The target was the DNA dC->dU-editing enzyme APOBEC-3G.

Target sequence: MNPQMRNPVEAMYPGTFYFQFKNLWEANNRNETWLCFTVEVIKQRSTVSWERGVFQNQVDPETHCHAERCFLSWFRDNPLSPKKNYQVTWYTSWSPCPECAGEVAEFLARYSNVQLTIYTARLYYFWDTDYQEGLRSLSEEGASVEIMGYEDFKYCWENFVCDDGEPFKPWKGINTNFRFLERHLRKILQ

Starting minibinder sequence: QELESFQQVYPKEPGIFKLAVAPNDGGIFVFIVTEEMLDEDFTIETDNYTIKFDGENKTVTVTKKQ

This is the structural model for those sequences.
Amino acid sequence: MNPQMRNPVEAMYPGTFYFQFKNLWEANNRNETWLCFTVEVIKQRSTVSWERGVFQNQVDPETHCHAERCFLSWFRDNPLSPKKNYQVTWYTSWSPCPECAGEVAEFLARYSNVQLTIYTARLYYFWDTDYQEGLRSLSEEGASVEIMGYEDFKYCWENFVCDDGEPFKPWKGINTNFRFLERHLRKILQ
Amino acid sequence: QELESFQQVYPKEPGIFKLAVAPNDGGIFVFIVTEEMLDEDFTIETDNYTIKFDGENKTVTVTKKQ
């Protein structure tokens, strides 16, 4: 029996979003992965329901639960129906580590009625071959792995941040770093 | 010649980080740095590159050697 995972929260504070999701070099003390998700349930070409929420890493002396693992545990406990198709979208602050990538790939191999798209703000340890192989395994299992661009950051701001109607304010370098990260991701996945 | 480059700091251990620097010409350099080093100016010399970190502005300049 898997340990009970916490339920997702609905949103994060603005300061948290800008600190955790900026695709800038200033990543000291960004030791956590934050994961915003949507789950769309599809029947007969139509979306019939959807869920959204936010996970962060769970740090516990007995269990360490990365945001990805927290999502998978939660998603399994809201029982999957073989008669439904699920479109899952993740917006993550860091791309998955090799262990989490392997677990996600295994999950996708087991549940063919689940399609996953991952938008990541930054590539974690993108030079490391184990991390690169993890990303490849996700792609091989049919997941779409992409870099978050301006529209993805704006979407997250509007849907996962307690913004009180304040507009999304992009940071300098958002597009330059997007292009650089996208180039590296394409090299990894080719 | 100064190259357009990507740089990113990655956590490793408490107070210790990896600084990755990727100039546009395809090289990748990874350095272990301390939290204190990230507030200071420093220069790293390689065979083909001079890599300068500006602690005040948190920027990296990569220059290819002659």
């Amino acid at each position: 029996m898997n340990p009970q995972m916490r339920n997702p929260v609905e949103a994060m504070y603005p300061g948290t979003f800008y600190f955790q999701f900026k695709n800038l070099w200033e990543a000291n003390n960004r030791n956590e992965t934050w994961l915003c998700f949507t789950v769309e349930v599809i029947k007969q070409r139509s979306t019939v329901s959807w869920e959204r929420g936010v996970f962060q890493n769970q740090v516990d002396p007995e269990t360490h639960c990365h945001a990805e693992r927290c999502f998978l545990s939660w998603f399994r406990d809201n029982p999957l129906s073989p008669k439904k198709n699920y479109q899952v979208t993740w917006y993550t602050s860091w791309s998955p580590c090799p262990e989490c990538a392997g677990e996600v790939a295994e999950f996708l191999a087991r549940y063919s009625n689940v399609q996953l798209t991952i938008y990541t703000a930054r590539l974690y340890y993108f030079w490391d071959t184990d991390y690169q192989e993890g990303l490849r395994s996700l792609s091989e299992e049919g997941a779409s792995v992409e870099i978050m661009g301006y529209e993805d950051f704006k979407y997250c701001w509007e849907n996962f941040v307690c913004d009180d109607g304040e507009p999304f304010k992009p940071w300098k370098g958002i597009n330059t770093n997007f292009r650089f990260l996208e180039r590296h991701l394409r090299k990894i996945l080719q | 010649q100064e190259l357009e480059s990507f740089q990113q700091v990655y956590p490793k251990e408490p107070g210790i980080f990896k600084l990755a620097v990727a100039p546009n010409d395809g090289g990748i350099f990874v350095f272990i740095v301390t939290e204190e080093m990230l507030d200071e100016d420093f220069t790293i010399e390689t065979d083909n590159y001079t890599i300068k970190f500006d602690g005040e502005n948190k920027t990296v300049t990569v220059t290819k050697k002659q």

All structures and binding effects described here were computed rather than measured, and only experiments could confirm them.

## Variant 1: Phe6Tyr

The takeaway for Phe6Tyr, in the binder's first strand, was that predicted binding improved. The starting design had no reliable placement on the target. With tyrosine the binder settled into a defined pose, and Tyr6 rested against the target's helical residues Asn177, Phe180 and Leu181.

Tyrosine keeps the ring of phenylalanine and adds a hydroxyl, which may have suited a patch mixing hydrophobic side chains with a polar amide. The swap was carried forward.

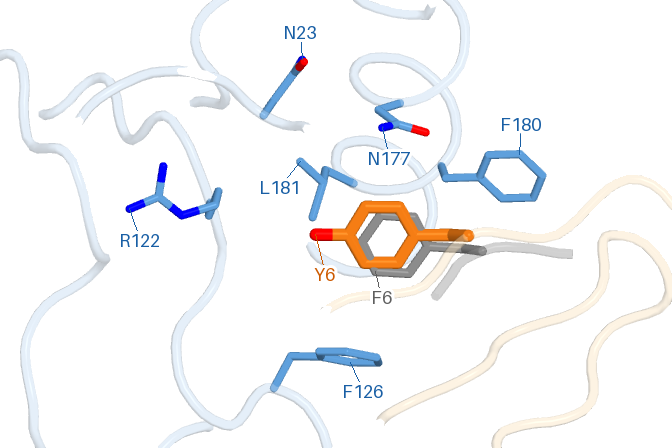
Phe6Tyr, with the old side chain in gray, the new one in orange and target residues, including Asn177, Phe180 and Leu181, in blue. Each close-up shows one of several predicted models, with close polar atoms joined by dashes; the text goes by what most predictions agree on, which may be fewer bonds.

## Variant 2: Tyr10Lys

Carrying Tyr10Lys, the binder was predicted to attach far less firmly than the best design so far. Tyr10, further along the first strand, had nestled among the target's aromatic loop residues Trp94, Tyr124, Tyr125, Phe126 and Trp127, and had hydrogen-bonded to the backbone of target Leu123.

With lysine, no dependable complex emerged. A flexible, charged chain was probably a poor substitute for a flat ring in such aromatic surroundings, and Tyr10 stayed.

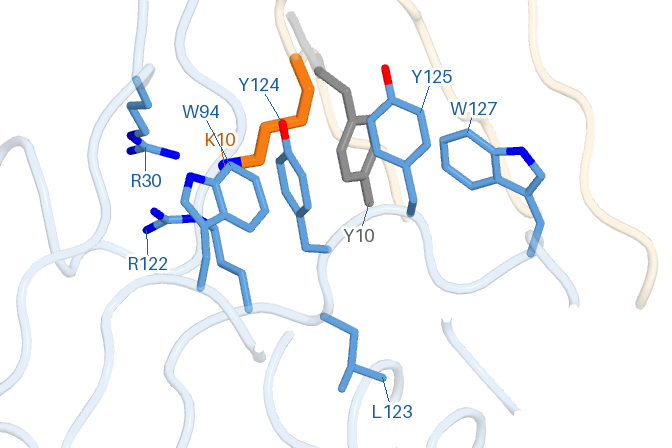
Tyr10Lys laid onto the earlier design's pose, with target Trp94, Leu123, Tyr124, Tyr125 and Trp127.

## Variant 3: Pro11Tyr

With Pro11Tyr, the computed affinity decreased sharply. The binder's Pro11, also in the first strand, had made a backbone hydrogen bond to target Tyr125, whereas the tyrosine variant could not be placed with any certainty.

Proline is compact and restricts the backbone, so it may have held this stretch in the shape needed for that bond. A bulky ring may also have lacked room. Proline was retained.

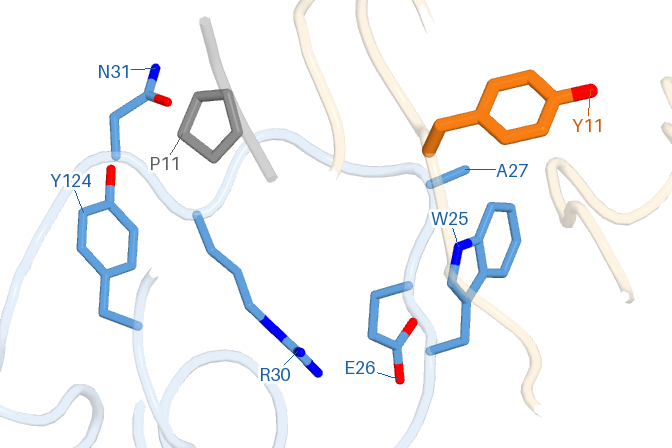
Pro11Tyr overlaid on the earlier design's pose, near target Trp25, Arg30, Asn31 and Tyr124.

## Variant 4: Phe53Trp

Swapped into the best design so far, Phe53Trp impaired modelled binding. Phe53, in the binder's fifth strand, had leaned on Trp25 in a target loop, and with tryptophan the binding pose became uncertain.

Aromatic character alone was evidently not enough. The larger indole may have fitted poorly between target Trp25 and the rest of the binder, and the swap was dropped.

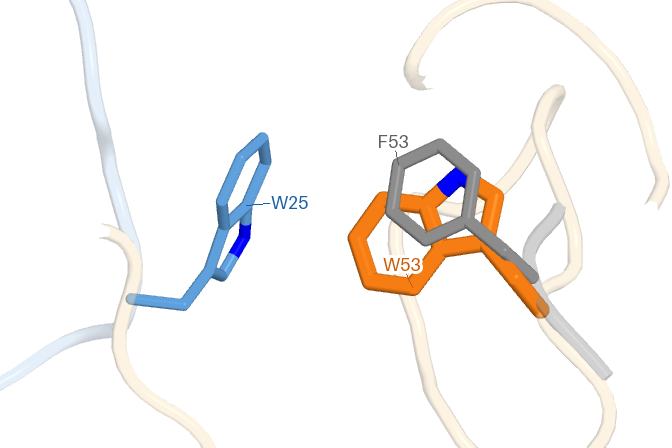
Phe53Trp beside target Trp25.

## Variant 5: Leu38Arg

The Leu38Arg variant was expected to show much weaker binding than the best design so far. Leu38, in the binder's helix, had also touched target Trp25, but the arginine variant found no convincing position on the target.

Although arginine can stack on tryptophan, its length and charge probably disturbed the hydrophobic packing here. Leu38 was kept.

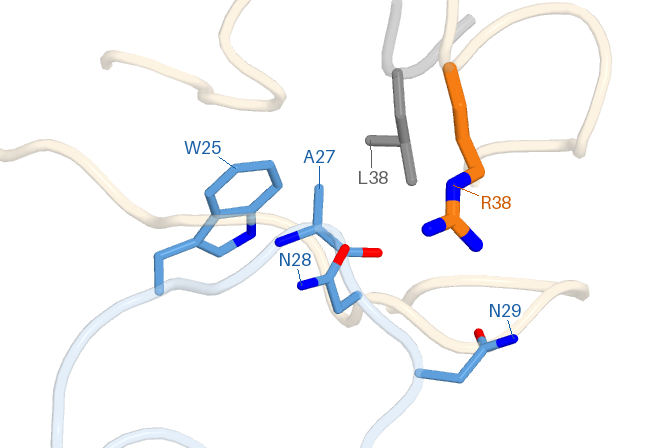
Leu38Arg laid onto the earlier design's pose, with target Trp25, Ala27, Asn28 and Asn29.

## Variant 6: Lys18Leu

For Lys18Leu, in the second strand, the takeaway was better predicted binding. The binder's Lys18 had lain against target Tyr125 and Trp127, and leucine kept the same partners. Elsewhere, binder Ile28 gained a contact with target Trp127.

Lysine can offer its hydrocarbon stem to aromatic rings, but it brings a charge that prefers water. Leucine plausibly supplied the nonpolar surface without that cost. The best design so far now carried Phe6Tyr and Lys18Leu.

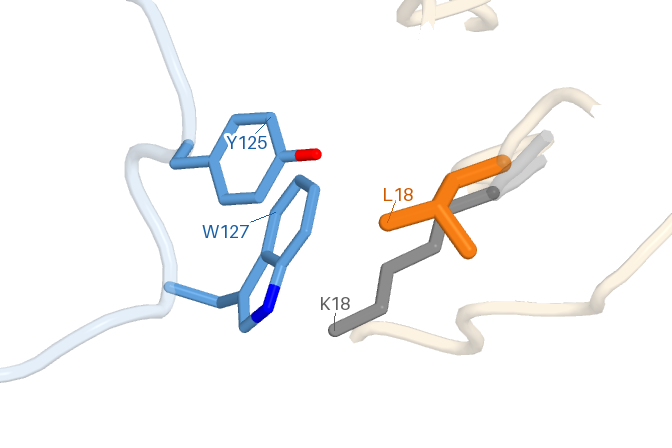
Lys18Leu with target Tyr125 and Trp127.

## Variant 7: Gln8Glu, Val9Ile and Tyr10Phe

Carrying Gln8Glu, Val9Ile and Tyr10Phe in its first strand, the binder was predicted to hold the target far less firmly. Glu8 still touched target Trp25 and Trp94, and it formed a salt bridge with target Arg30 where glutamine had made a hydrogen bond. Ile9, like valine, met target Trp25. Phe10 kept the aromatic neighbours of tyrosine but, lacking the hydroxyl, lost the bond to the backbone of target Leu123.

Binder Ala20 also gained contact with target Phe126, and binder Lys58 with target Ala27. A salt bridge and added contacts therefore did not guarantee a better design. This variant could not show which swap did the damage, and the set was discarded.

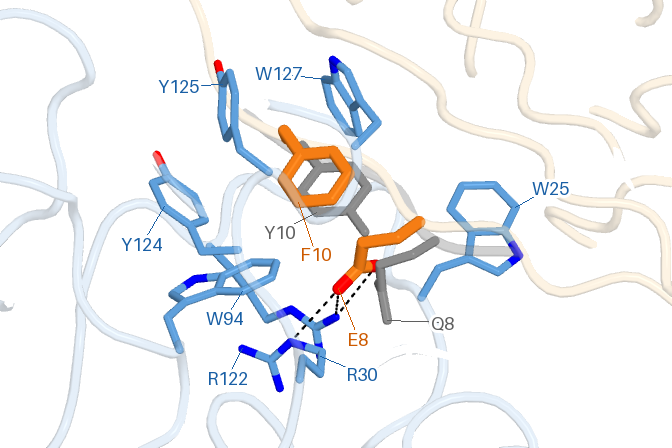
Tyr10Phe and Gln8Glu among target Trp25, Arg30, Trp94, Tyr124, Tyr125 and Trp127.

## Variant 8: Val9Ile

With Val9Ile alone, the predicted affinity fell steeply. The binder's Val9 had sat against target Trp25, and with isoleucine there was no longer a well-defined complex.

Both residues are hydrophobic and beta-branched, and they differ by only a methylene group. The contacts did not explain so large an effect, especially as isoleucine had reached Trp25 in variant 7. The best design so far was unchanged.

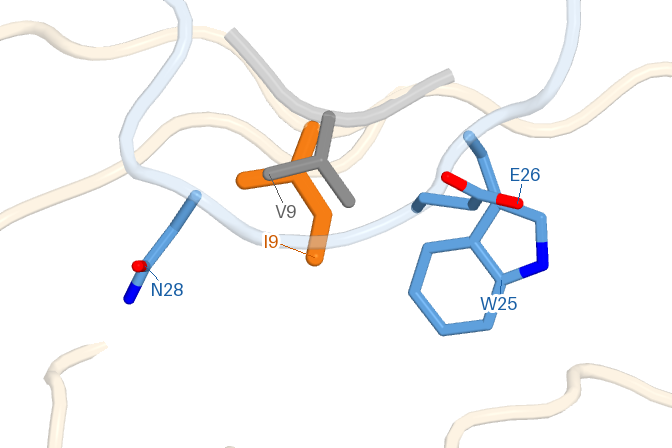
Val9Ile near target Trp25, Glu26 and Asn28.

## Variant 9: Gln8Asn, Leu38Gln and Phe53Ile

Introduced together, Gln8Asn, Leu38Gln and Phe53Ile severely impaired computed binding. In the best design so far, Gln8 touched target Trp25 and Trp94 and hydrogen-bonded to target Arg30. Binder Leu38 now lay against target Ala27, and binder Phe53 against target Trp25. The variant had no trustworthy pose.

The swaps shortened an amide side chain, made a hydrophobic position polar and removed an aromatic ring. Any of these could have loosened the hold on the target's Trp25 loop, and none was carried forward.

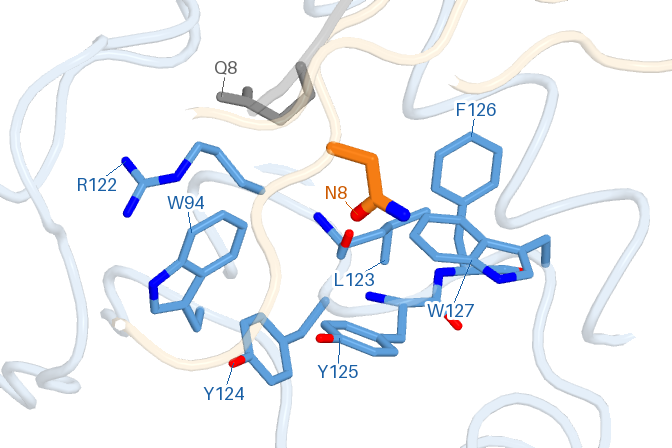
Gln8Asn overlaid on the earlier design's pose, with target Trp94 and the stretch from Arg122 to Trp127.

## Variant 10: Gln7Ile

The Gln7Ile variant was predicted to bind more weakly than the best design so far. Gln7, in the binder's first strand, had only grazed target Trp25. Isoleucine made fuller contact with that ring, but binder Phe17 lost its contact with target Asn29.

The local gain may have come at the expense of the fit elsewhere along the same target loop. Glutamine stayed.

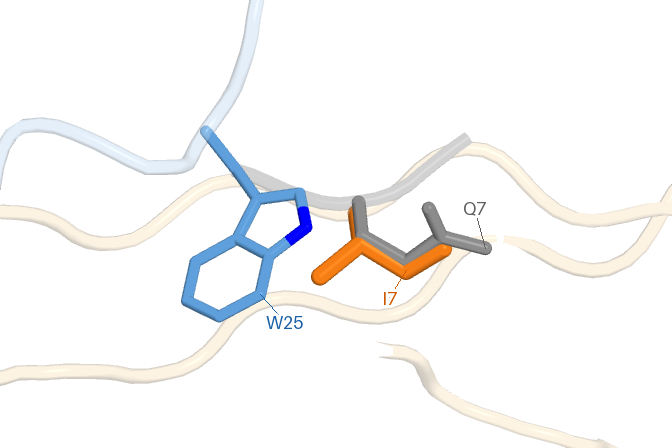
Gln7Ile next to target Trp25.

## Variant 11: Tyr6Glu

The takeaway for Tyr6Glu was that modelled binding deteriorated greatly. In the best design so far, Tyr6 lay against target Phe126, Asn177, Phe180 and Leu181. With glutamate, the binder had no clear position on the target.

Glutamate removed the ring and brought a negative charge to a largely hydrophobic patch. Together with variant 1, this suggested that the site favored a ring with a neutral polar tip. Tyr6 remained.

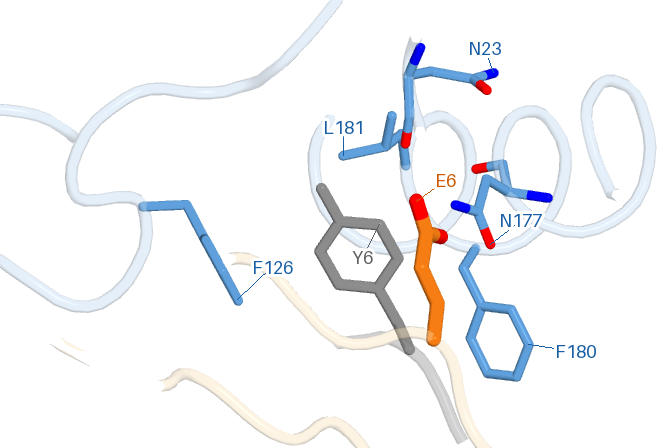
Tyr6Glu laid onto the earlier design's pose, with target Phe126, Asn177, Phe180 and Leu181.

## Variant 12: Val9Ile, Ala20Leu and Ile44Lys

Carrying Val9Ile, Ala20Leu and Ile44Lys, the binder was expected to attach far more firmly. Ile9 kept valine's contact with target Trp25. In the second strand, Ala20 had reached only target Trp127, while the longer leucine reached Phe126 as well. Position 44, in the fourth strand, made no lasting target contact as either isoleucine or lysine.

The surrounding interface shifted too. Binder Gln7 gained a hydrogen bond to target Trp25, and binder Lys58 met target Ala27, while binder Tyr10 lost touch with target Phe126 and binder Ile28 with target Trp127.

Better coverage of the aromatic loop by Leu20 was a plausible contributor, but no variant isolated it. Since Val9Ile alone had been strongly unfavorable, its effect apparently depended on the accompanying swaps. All three were carried forward.

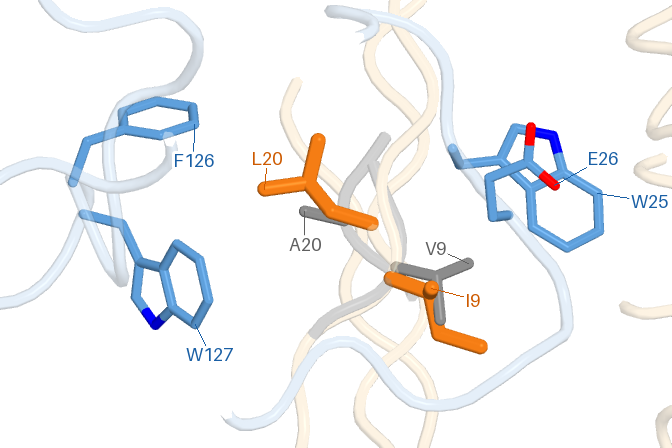
Val9Ile and Ala20Leu with target Trp25, Glu26, Phe126 and Trp127.

## Variant 13: Ile32Lys

With Ile32Lys, the computed affinity dropped sharply. Ile32, in the binder's third strand, had made no persistent contact with the target, yet the lysine variant could not be positioned reliably.

Interface contacts did not account for this. One possibility was that isoleucine supported the binder's own fold and that a charge unsettled it. Ile32 was retained.

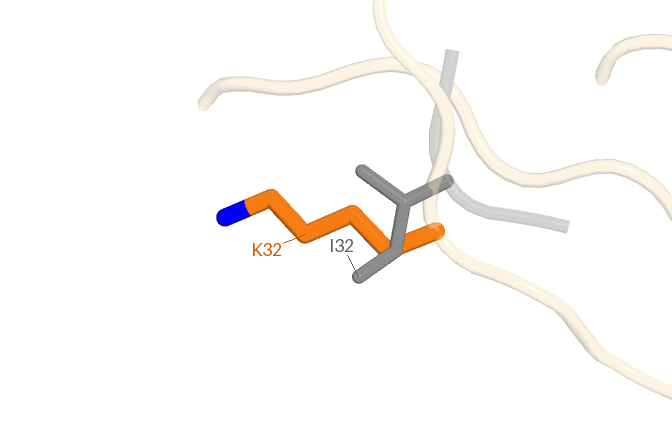
Ile32Lys, with no target residue close enough to be drawn.

## Variant 14: Gln7Trp

Swapped into the best design so far, Gln7Trp weakened predicted binding. Gln7 had both touched target Trp25 and hydrogen-bonded to it, and tryptophan kept only the packing. Binder Lys58 also lost contact with target Ala27. In return, binder Tyr10 gained a hydrogen bond to the backbone of target Leu123, and binder Ile28 met target His184.

Isoleucine and tryptophan had now both fared worse than glutamine, which suggested a preference for a flexible polar side chain. The lost hydrogen bond could not explain both results, because it had not yet appeared when isoleucine was tried. Gln7 was kept.

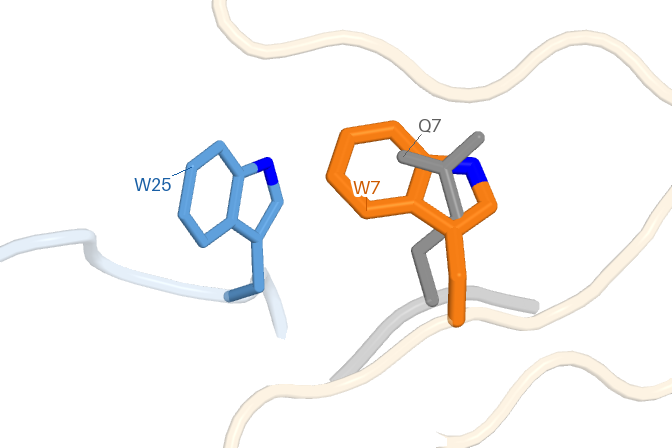
Gln7Trp beside target Trp25.

## Variant 15: Val30Leu

The Val30Leu variant was predicted to bind about on par with the best design so far. Val30, in the binder's third strand, rested on target Trp127, and leucine did the same. The position seemed to accept either aliphatic side chain without rewarding the extra size, so valine stayed.

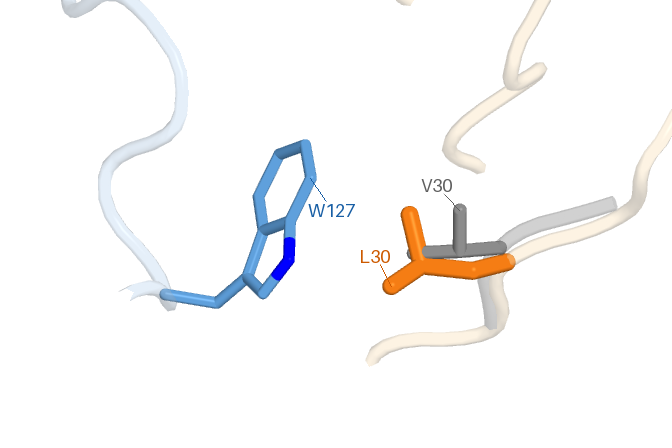
Val30Leu next to target Trp127.

## The final design

The best design overall was variant 12, which carried Phe6Tyr, Val9Ile, Lys18Leu, Ala20Leu and Ile44Lys. Its predicted binding was far better than that of the starting design, and its interface was modelled with confidence.

Final sequence: QELESYQQIYPKEPGIFLLLVAPNDGGIFVFIVTEEMLDEDFTKETDNYTIKFDGENKTVTVTKKQ

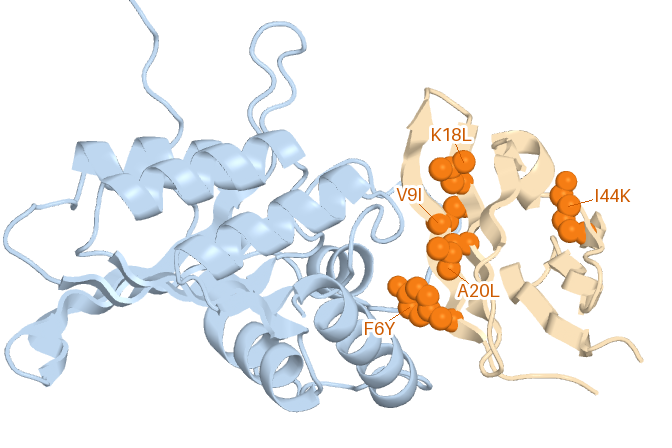
The whole final complex, with the target in pale blue, the binder in pale orange and the side chains that differ from the start as orange spheres.

## What this target wants from a binder

The predictions favored a binder that covered the target's aromatic residues with well-fitted, mostly uncharged side chains. The first strand carried much of the interface. It did best with tyrosine at position 6 against target Asn177, Phe180 and Leu181, tyrosine at position 10 among target Trp94, Tyr124, Tyr125 and Trp127, and proline at position 11 with its backbone bond to target Tyr125. Over target Tyr125 to Trp127, the favored side chains were aliphatic: leucine at binder position 18, valine or leucine at 30, and leucine at 20 as part of a combined change.

Around target Trp25, the predictions favored glutamine at binder positions 7 and 8 and phenylalanine at 53, with leucine kept at 38. Isoleucine at 9 appeared in an improved design only in the company of Leu20 and Lys44. The changes to avoid were glutamate at 6, lysine at 10 or 32, arginine at 38, bulkier rings at 11 or 53, and hydrophobic replacements for Gln7.